Designing a minibinder against Cmr5

How can a small protein cover oily side chains without stranding the charges beside them? That is the problem posed by this site on Cmr5, a CRISPR type III-B/RAMP module-associated protein from Paenibacillus. Its helices mix leucines, valines and methionine with arginines and lysine, and a nearby loop carries aspartates. Burying nonpolar surface is generally favorable, but a charge taken out of water needs a partner.

Target sequence: MKSVAHTYAEKALHSIRQIESSSNDKEYGRLCQLFPSMLLVNGLRLTVAFFRSKAGSDPSSNHGRYLSDMEAALGISSWEKELSSPHMTEYRDLSQRTLKAAVWFKRYAEAILRVEASDSMDA

Starting binder, 86 residues: MLKFTKEEIKAAKEQMEEVKEALKKKFGDKYKEVLDDLIDMSVKEQKKFYKENQKEFAEVVKKMRKKYPNVDYINDLREVMLFGLL

Predicted complex (target, then binder):
């Protein structure tokens, strides 16, 4: 039986392999470092809002792509639907799962995309 | 297009900077390392970090709520630290 952590690791690795060696791979990697730090410091809604703001109308931007890749890893259809939930238990559970998945993205970005660990707050 | 208001986005950017400044004031140039370590801590250790720094975080939340009284998710920092993410 495949654990939730194995699923997050597989999805994160797939996303990292898809962007590897593209001209944008370093920026995507820095976002992988930024997201869990921002999530832990500001909470899930503010973090998603920030990434949506940076993506603007371009879902293929690295910010938009990261949010889409995380939707796939978490098995959710959209952040907007999930973040409109009135129940704090669901929000808390999603935030915990999101941090667990984001840690795998960060680890693979550092190992495969070769981003420096010191960039986490400045992206 | 965007699900969040311009005021909510502005508040998010400002809250991030206020937290950075509070941590930099307390931990100096090491504050980035402190945040990297926090990501890898156990939930118990993360809650201890929040408790040890609760005055700093509470001052940020108080300032942000006064400036942005209509942005509901400023409380997310407190809830992350108390109820779920940690």
């Amino acid at each position: 039986m495949k654990s939730v952590a194995h699923t997050y690791a597989e999805k994160a690795l797939h996303s990292i392999r898809q962007i590897e060696s593209s001209s944008n791979d370093k920026e995507y990697g820095r976002l992988c470092q930024l997201f869990p730090s921002m999530l832990l410091v500001n909470g899930l809604r503010l973090t998603v809002a920030f990434f949506r703001s940076k993506a603007g109308s371009d879902p293929s931007s690295n910010h938009g792509r990261y949010l889409s890749d995380m939707e796939a890893a978490l098995g959710i259809s959209s952040w907007e639907k999930e973040l409109s939930s009135p129940h704090m238990t669901e929000y808390r559970d999603l935030s915990q799962r999101t941090l667990k998945a984001a840690v795998w993205f960060k680890r693979y970005a550092e190992a495969i995309l070769r981003v420096e660990a010191s960039d986490s707050m400045d992206a | 297009m965007l699900k969040f208001t311009k005021e909510e986005i502005k508040a998010a950017k400002e809250q991030m900077e206020e937290v950075k400044e509070a941590l930099k004031k307390k931990f100096g140039d090491k504050y980035k390392e402190v945040l990297d370590d926090l990501i890898d801590m156990s939930v118990k250790e993360q809650k201890k970090f929040y408790k040890e720094n609760q005055k700093e975080f509470a001052e940020v939340v108080k300032k942000m709520r006064k400036k942005y009284p209509n942005v509901d998710y400023i409380n997310d920092l407190r809830e992350v630290m108390l109820f779920g993410l940690l």

Every structure and every effect on binding described here is computed, not measured. All mutations are in the binder, and each trial is made from, and compared with, the best design so far, initially the starting binder.

1. Is predicted binding tighter or looser after I39W and Y73Q? Far looser, and both are discarded. Binder I39, in helix 2, rests on target P36, S37 and L40, while Y73, in helix 4, lies against target R45 and L46. The mutant cannot be placed on the target with any confidence. Tryptophan may be too bulky for the isoleucine's place, but the two changes come together, so that is only an inference.

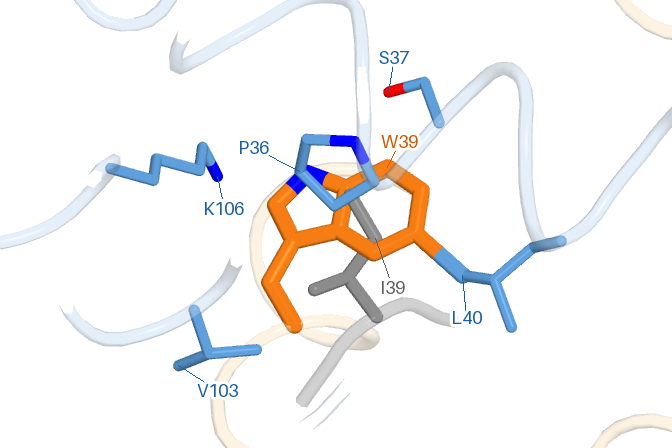
I39W beside target P36, S37 and L40, with the old side chain gray, the new one orange and target residues blue. These views use one predicted model apiece and draw its polar contacts as dashes; some don't hold up in repeat predictions, and the text doesn't count them.

2. Does L85F raise predicted binding? It doesn't; binding is about flat, and L85 stays. This helix 4 leucine touches target L39 and S95. Phenylalanine reaches target L40, S95, Q96 and L99 instead, and binder M1 picks up target E80. The patch seems to accept either large nonpolar side chain without rewarding the extra reach.

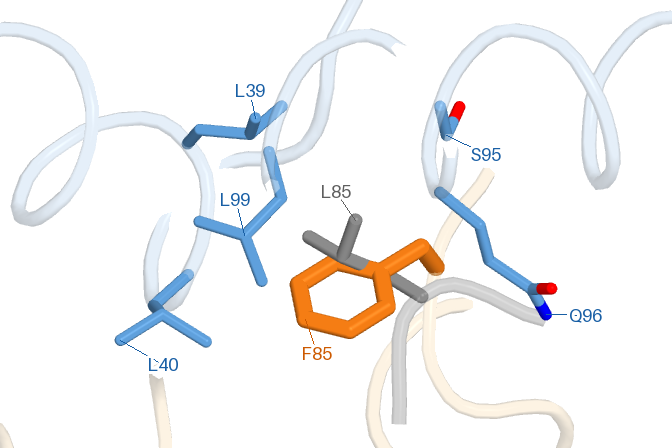
L85F with target L39, L40, S95, Q96 and L99.

3. If Q15N and E79K were the only differences, would predicted binding remain the same? Yes, roughly, and neither is kept. In helix 1, the shorter amide at binder position 15 preserves the hydrogen bond to target N42 and adds one to the backbone of target V41. In helix 4, position 79 touches target M88 with either charge, which suggests that its sign matters little.

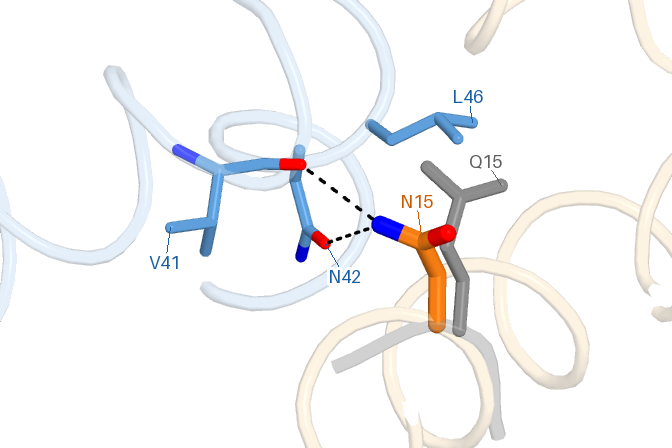
Q15N with target V41, N42 and L46.

4. Tighter or looser in the model after K3Q and D36N? Neither, really, so both are dropped. Binder position 3, in the opening loop, makes no lasting target contact either way. In helix 2, D36 grazes target A117 and S120, and asparagine grazes target K106 and A117. Removing charges from such marginal positions appears to cost little.

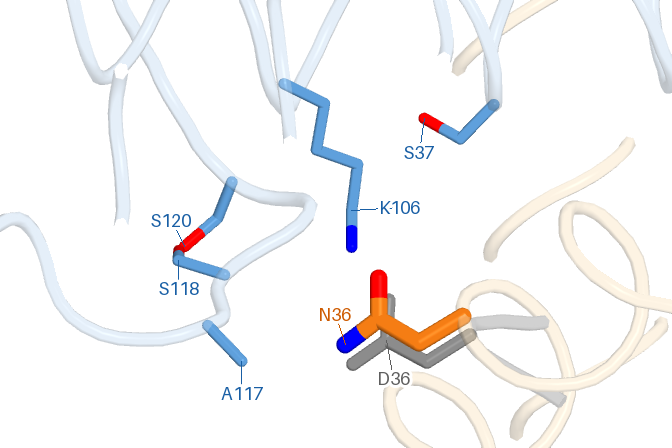
D36N near target K106, A117 and S120.

5. Do L38P and L85A raise predicted binding? They don't; they lower it, and both leucines stay. Binder L38, in helix 2, sits against target L40, which proline scarcely reaches. Alanine at 85 gives up target L39 and S95 and only brushes R92 and Q96. Either loss of nonpolar contact could be responsible, and proline, which lacks a backbone NH, may also disturb the helix.

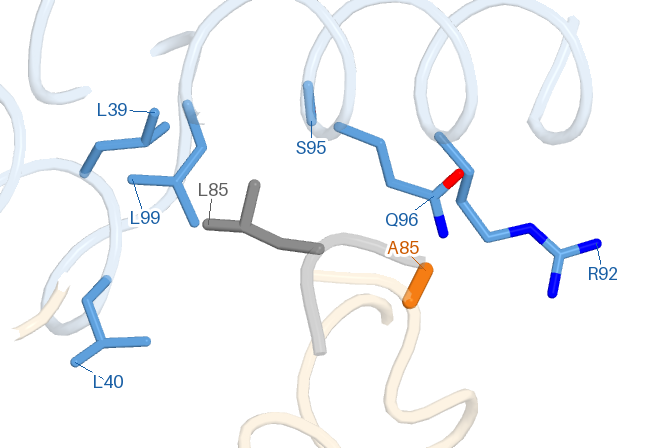
L85A with target L39, R92, S95 and Q96.

6. With K3F and Y73F as the only differences, would computed binding hold steady? Yes, about steady, and neither is adopted. Binder position 3 still finds no stable partner, even with an aromatic ring. Phenylalanine at 73 meets target R45 and L46 just as tyrosine does, so the hydroxyl seems dispensable.

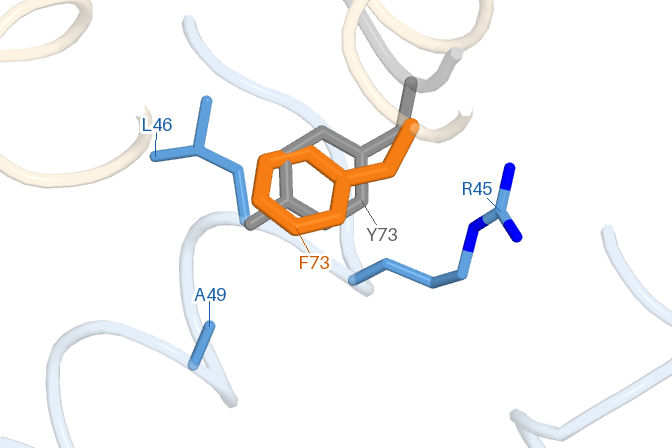
Y73F with target R45, L46 and A49.

7. Is binding expected to tighten or loosen after K20N and L86R? Neither, and the design stays as it is. Binder K20, in helix 1, skims target M121 and D122, while asparagine skims only M121. At the binder's C terminus, L86 lies on target L40, whereas arginine only grazes target R92. Binder I39 also loses target S37. The contacts do not explain why these losses cost so little.

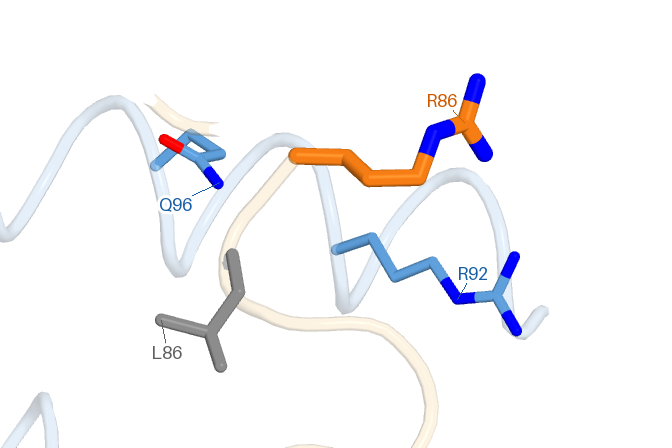
L86R near target R92 and Q96, with the old binder laid onto the new pose.

8. Say whether L2F and F83N raise predicted binding. They don't; it is about level, and both are set aside. Binder L2, in the opening loop, has no settled contact, but phenylalanine reaches target E80 and L83. In helix 4, asparagine at 83 sits against target R92, which F83 hardly meets. These added contacts may be too peripheral to matter.

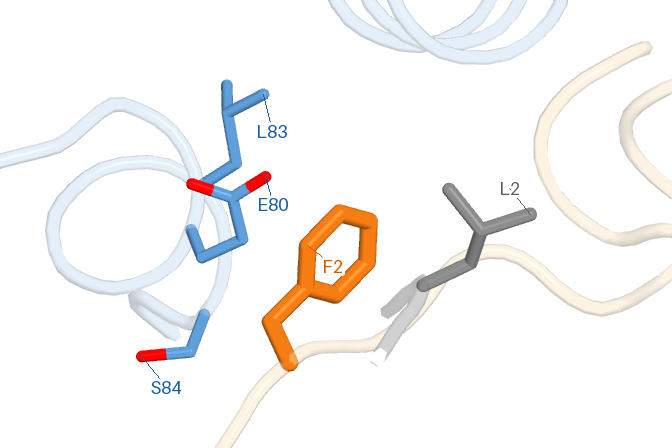
L2F with target E80, L83 and S84, with the old binder laid onto the new pose.

9. If only D40E and Q46R were changed, would predicted binding remain the same? No, it would increase, and both are carried forward. Binder D40, in helix 2, scarcely reaches target R107. Glutamate, one carbon longer, forms a salt bridge with it and lies against target V103. In helix 3, arginine at 46 settles on target L40, which glutamine only brushes. Added reach plausibly helps at both positions, though neither is tested alone.

Elsewhere, binder F4 gains target R45 and L46, and binder M16 gains target S37. Helix 4 loosens its hold: binder Y73 leaves target R45, E79 leaves target M88, and D76 loses its hydrogen bond to target Y91.

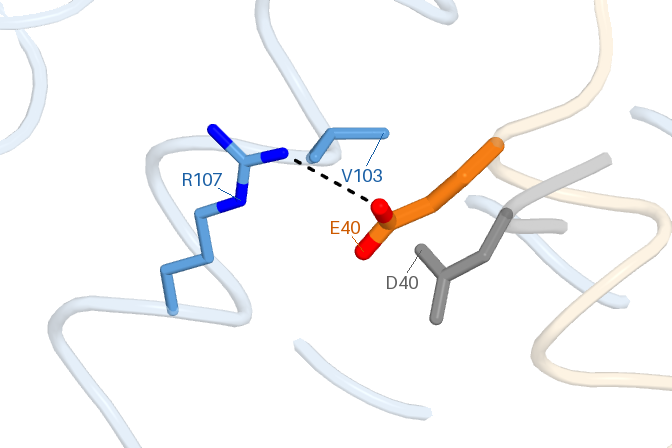
D40E with target V103 and R107.

10. Tighter or looser predicted binding after E8D and Y73P? Tighter, and both join the best design so far. Binder position 8, in helix 1, only grazes target L46 with either acid. In this design, position 73 has no steady target contact as tyrosine or as proline. The contacts do not explain the gain, which cannot be assigned to either mutation.

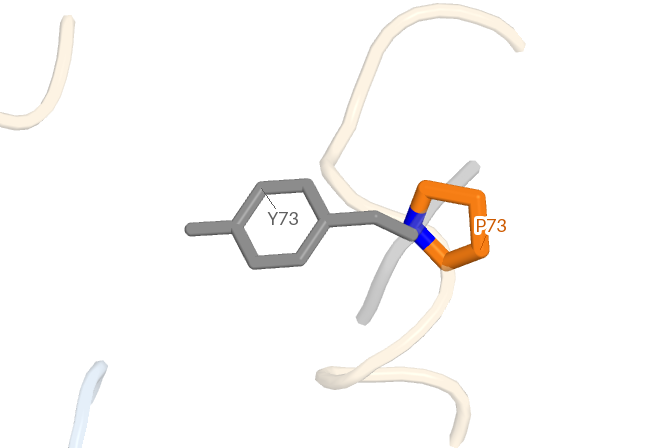
Y73P, with no target residue close enough to be drawn.

11. Does L35M raise computed binding? It does, and it is kept. Binder L35, in helix 2, only just touches target S37 at this stage, while methionine fits against target S37, L40 and M121. Binder I9 also gains target S53, and binder L77 leaves target V41. This lone mutation earns the credit, probably because a longer, unbranched side chain can follow the nonpolar surface between the target's helix and loop.

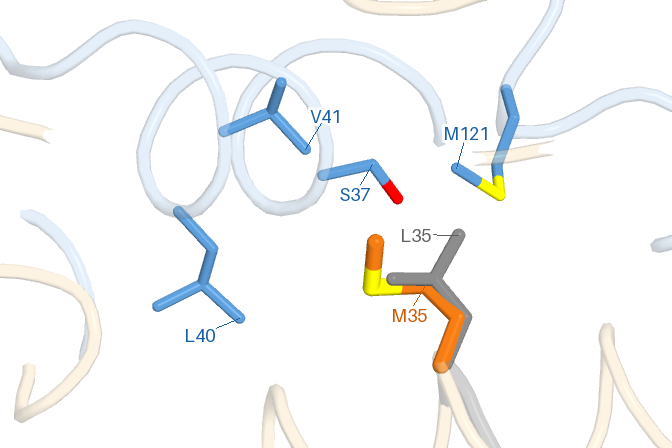
L35M with target S37, L40, V41 and M121.

12. Were F4L and Q15N the only differences, would predicted binding remain the same? Yes, nearly, and neither is retained. Binder F4, in the opening loop, covers target R45, L46 and A49; leucine trades R45 for F50. Asparagine at 15 keeps the hydrogen bond to target N42 and swaps packing on V41 for a bond to its backbone. Binder K20 gains a salt bridge with target D119, but binder I9 loses target A49 and S53, so the exchanges may cancel.

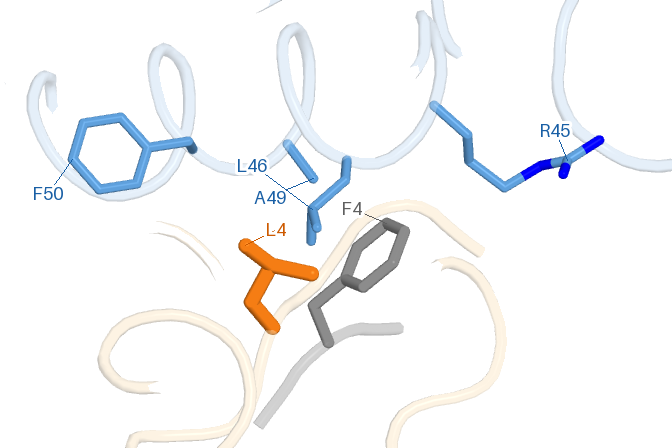
F4L with target R45, L46, A49 and F50.

13. Is modelled binding tighter or looser after F4L and P73Y? Neither, really, so F4 and P73 stay. Leucine at 4 again trades target R45 for F50, and the restored tyrosine lies on target R45 and L46. Binder L77 and V80 also gain target V41 and L40, respectively. Renewed helix 4 contact brings no net benefit here, which argues against tyrosine being essential at 73.

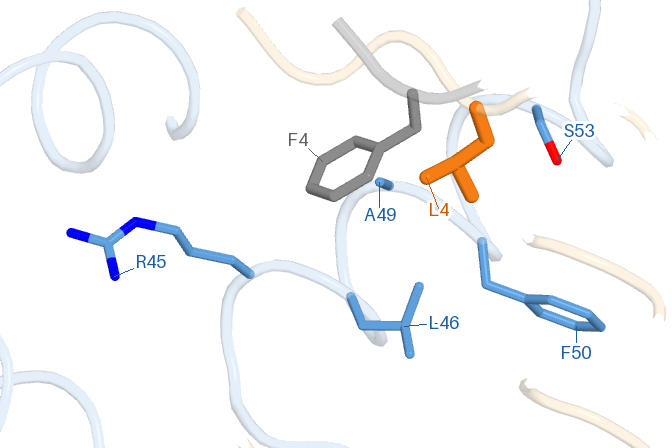
F4L with target R45, L46, A49, F50 and S53.

14. Does L86S raise predicted binding? It doesn't; binding is about flat, and the leucine remains. Binder L86 now touches target L39, L40 and S95, whereas serine only skims target M88 and Y91. Binder L77 regains target V41, which may compensate. Together with L86R, this suggests that the terminal leucine contributes less than its contacts imply.

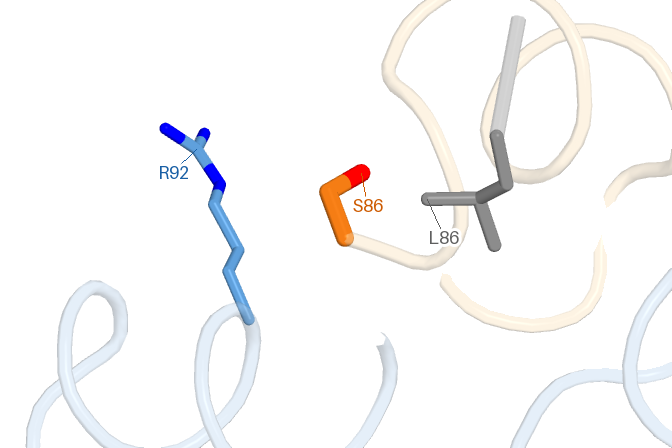
L86S near target R92, with the old binder laid onto the new pose.

15. If L23R and R78F were the only differences, would predicted binding remain the same? No, it would fall sharply, and both are discarded. Binder L23, in helix 1, rests on target M121, while arginine merely grazes target V41. Position 78, in helix 4, has no stable target contact either way. The binder shifts on the target, and its K20 loses a salt bridge to target D122. Putting a charge on a nonpolar patch is a likely cause, although R78F could act through the binder's fold.

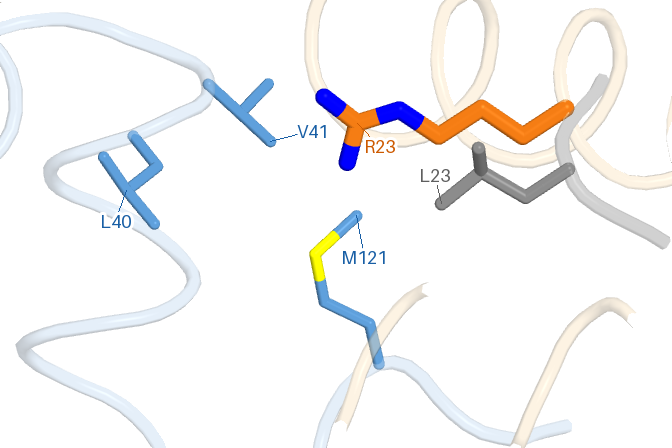
L23R with target L40, V41 and M121.

16. Tighter or looser in the prediction after A12L and E79D? Neither, and both are left behind. Binder A12, in helix 1, touches target L46 and makes a backbone hydrogen bond to target N42. Leucine spreads across target M38, N42, L46 and F50, but that bond is no longer seen, which may offset the packing. Position 79 goes from no steady contact to grazing target R92.

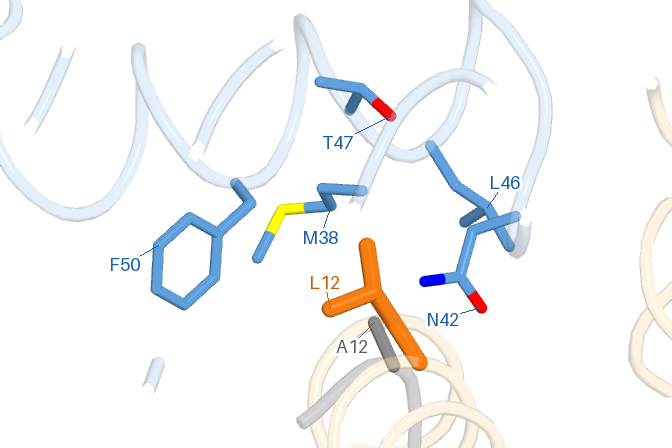
A12L with target M38, N42, L46 and F50.

17. Say whether F4L and L86S raise computed binding. They don't; it hardly moves, and neither is kept. The binder shifts, and its leucine at 4 holds target L46 and A49 but not R45. Serine at 86 leaves target L39, L40 and S95, touches G43, and hydrogen bonds to Y91 and the R45 backbone. These polar contacts may do little more than replace what is lost.

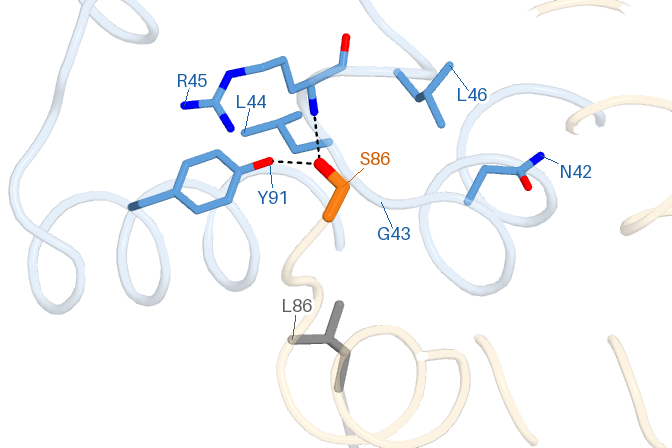
L86S with target G43, R45 and Y91, with the old binder laid onto the new pose.

18. If A12L were the only difference, would predicted binding remain the same? Yes, essentially, so A12 stays. Leucine again covers target M38, N42, L46 and F50 without the backbone hydrogen bond. Binder K20 and Y31 gain polar contacts with target D119, while binder M16, K32 and L86 lose target S37, S118 and L39, respectively. There seems to be room for the larger side chain, but no net reward.

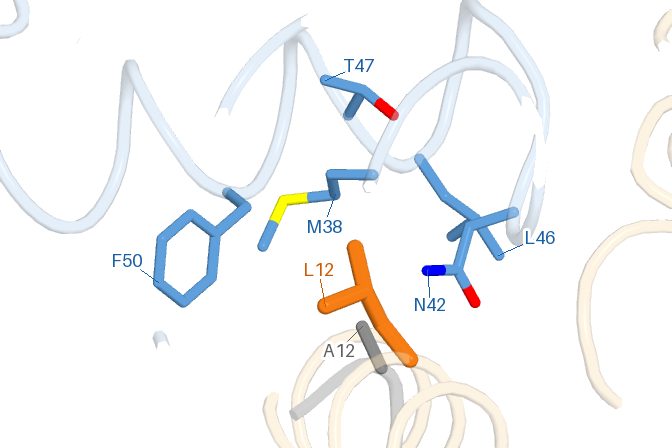
A12L with target M38, N42, L46 and F50.

The best design overall comes from trial 11 and carries E8D, L35M, D40E, Q46R and Y73P. It is predicted to bind far better than the starting binder, with a confidently modelled interface.

Final binder: MLKFTKEDIKAAKEQMEEVKEALKKKFGDKYKEVMDDLIEMSVKERKKFYKENQKEFAEVVKKMRKKYPNVDPINDLREVMLFGLL

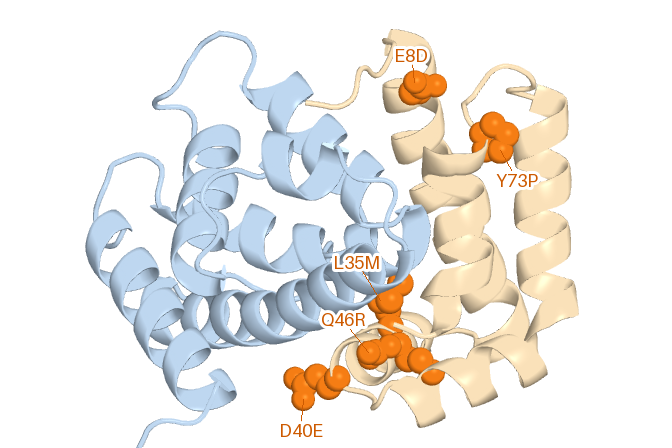
The whole final complex, with the target pale blue, the binder pale orange and side chains that differ from the start as orange spheres.

What does this target want from a binder? The predictions favor nonpolar cover over target P36 to V41 and M121, supplied mainly by binder M16, V19, L23, M35 and I39 in helices 1 and 2. Flexible methionine at 35 has the clearest individual support. Binder F4, I9 and A12 cover the neighboring patch around target L46, A49 and F50, and an amide at binder position 15, long or short, pairs with target N42.

Around this patch, the predictions favor charged side chains long enough to reach a partner. Binder E40 pairs with target R107 and binder R46 lies on target L40, two changes supported only as a pair. Binder D36 and K20 form salt bridges with target K106 and D122, though both could be replaced at little predicted cost in earlier designs.

Binder positions 3, 73, 79 and 86 appear tolerant, and extra bulk at 12 or 85 brings no predicted gain. The predictions argue against tryptophan at 39, arginine at 23, proline at 38 and alanine at 85. Each was tried only alongside another mutation, so these are suspected causes, and the partners Y73Q and R78F also deserve caution.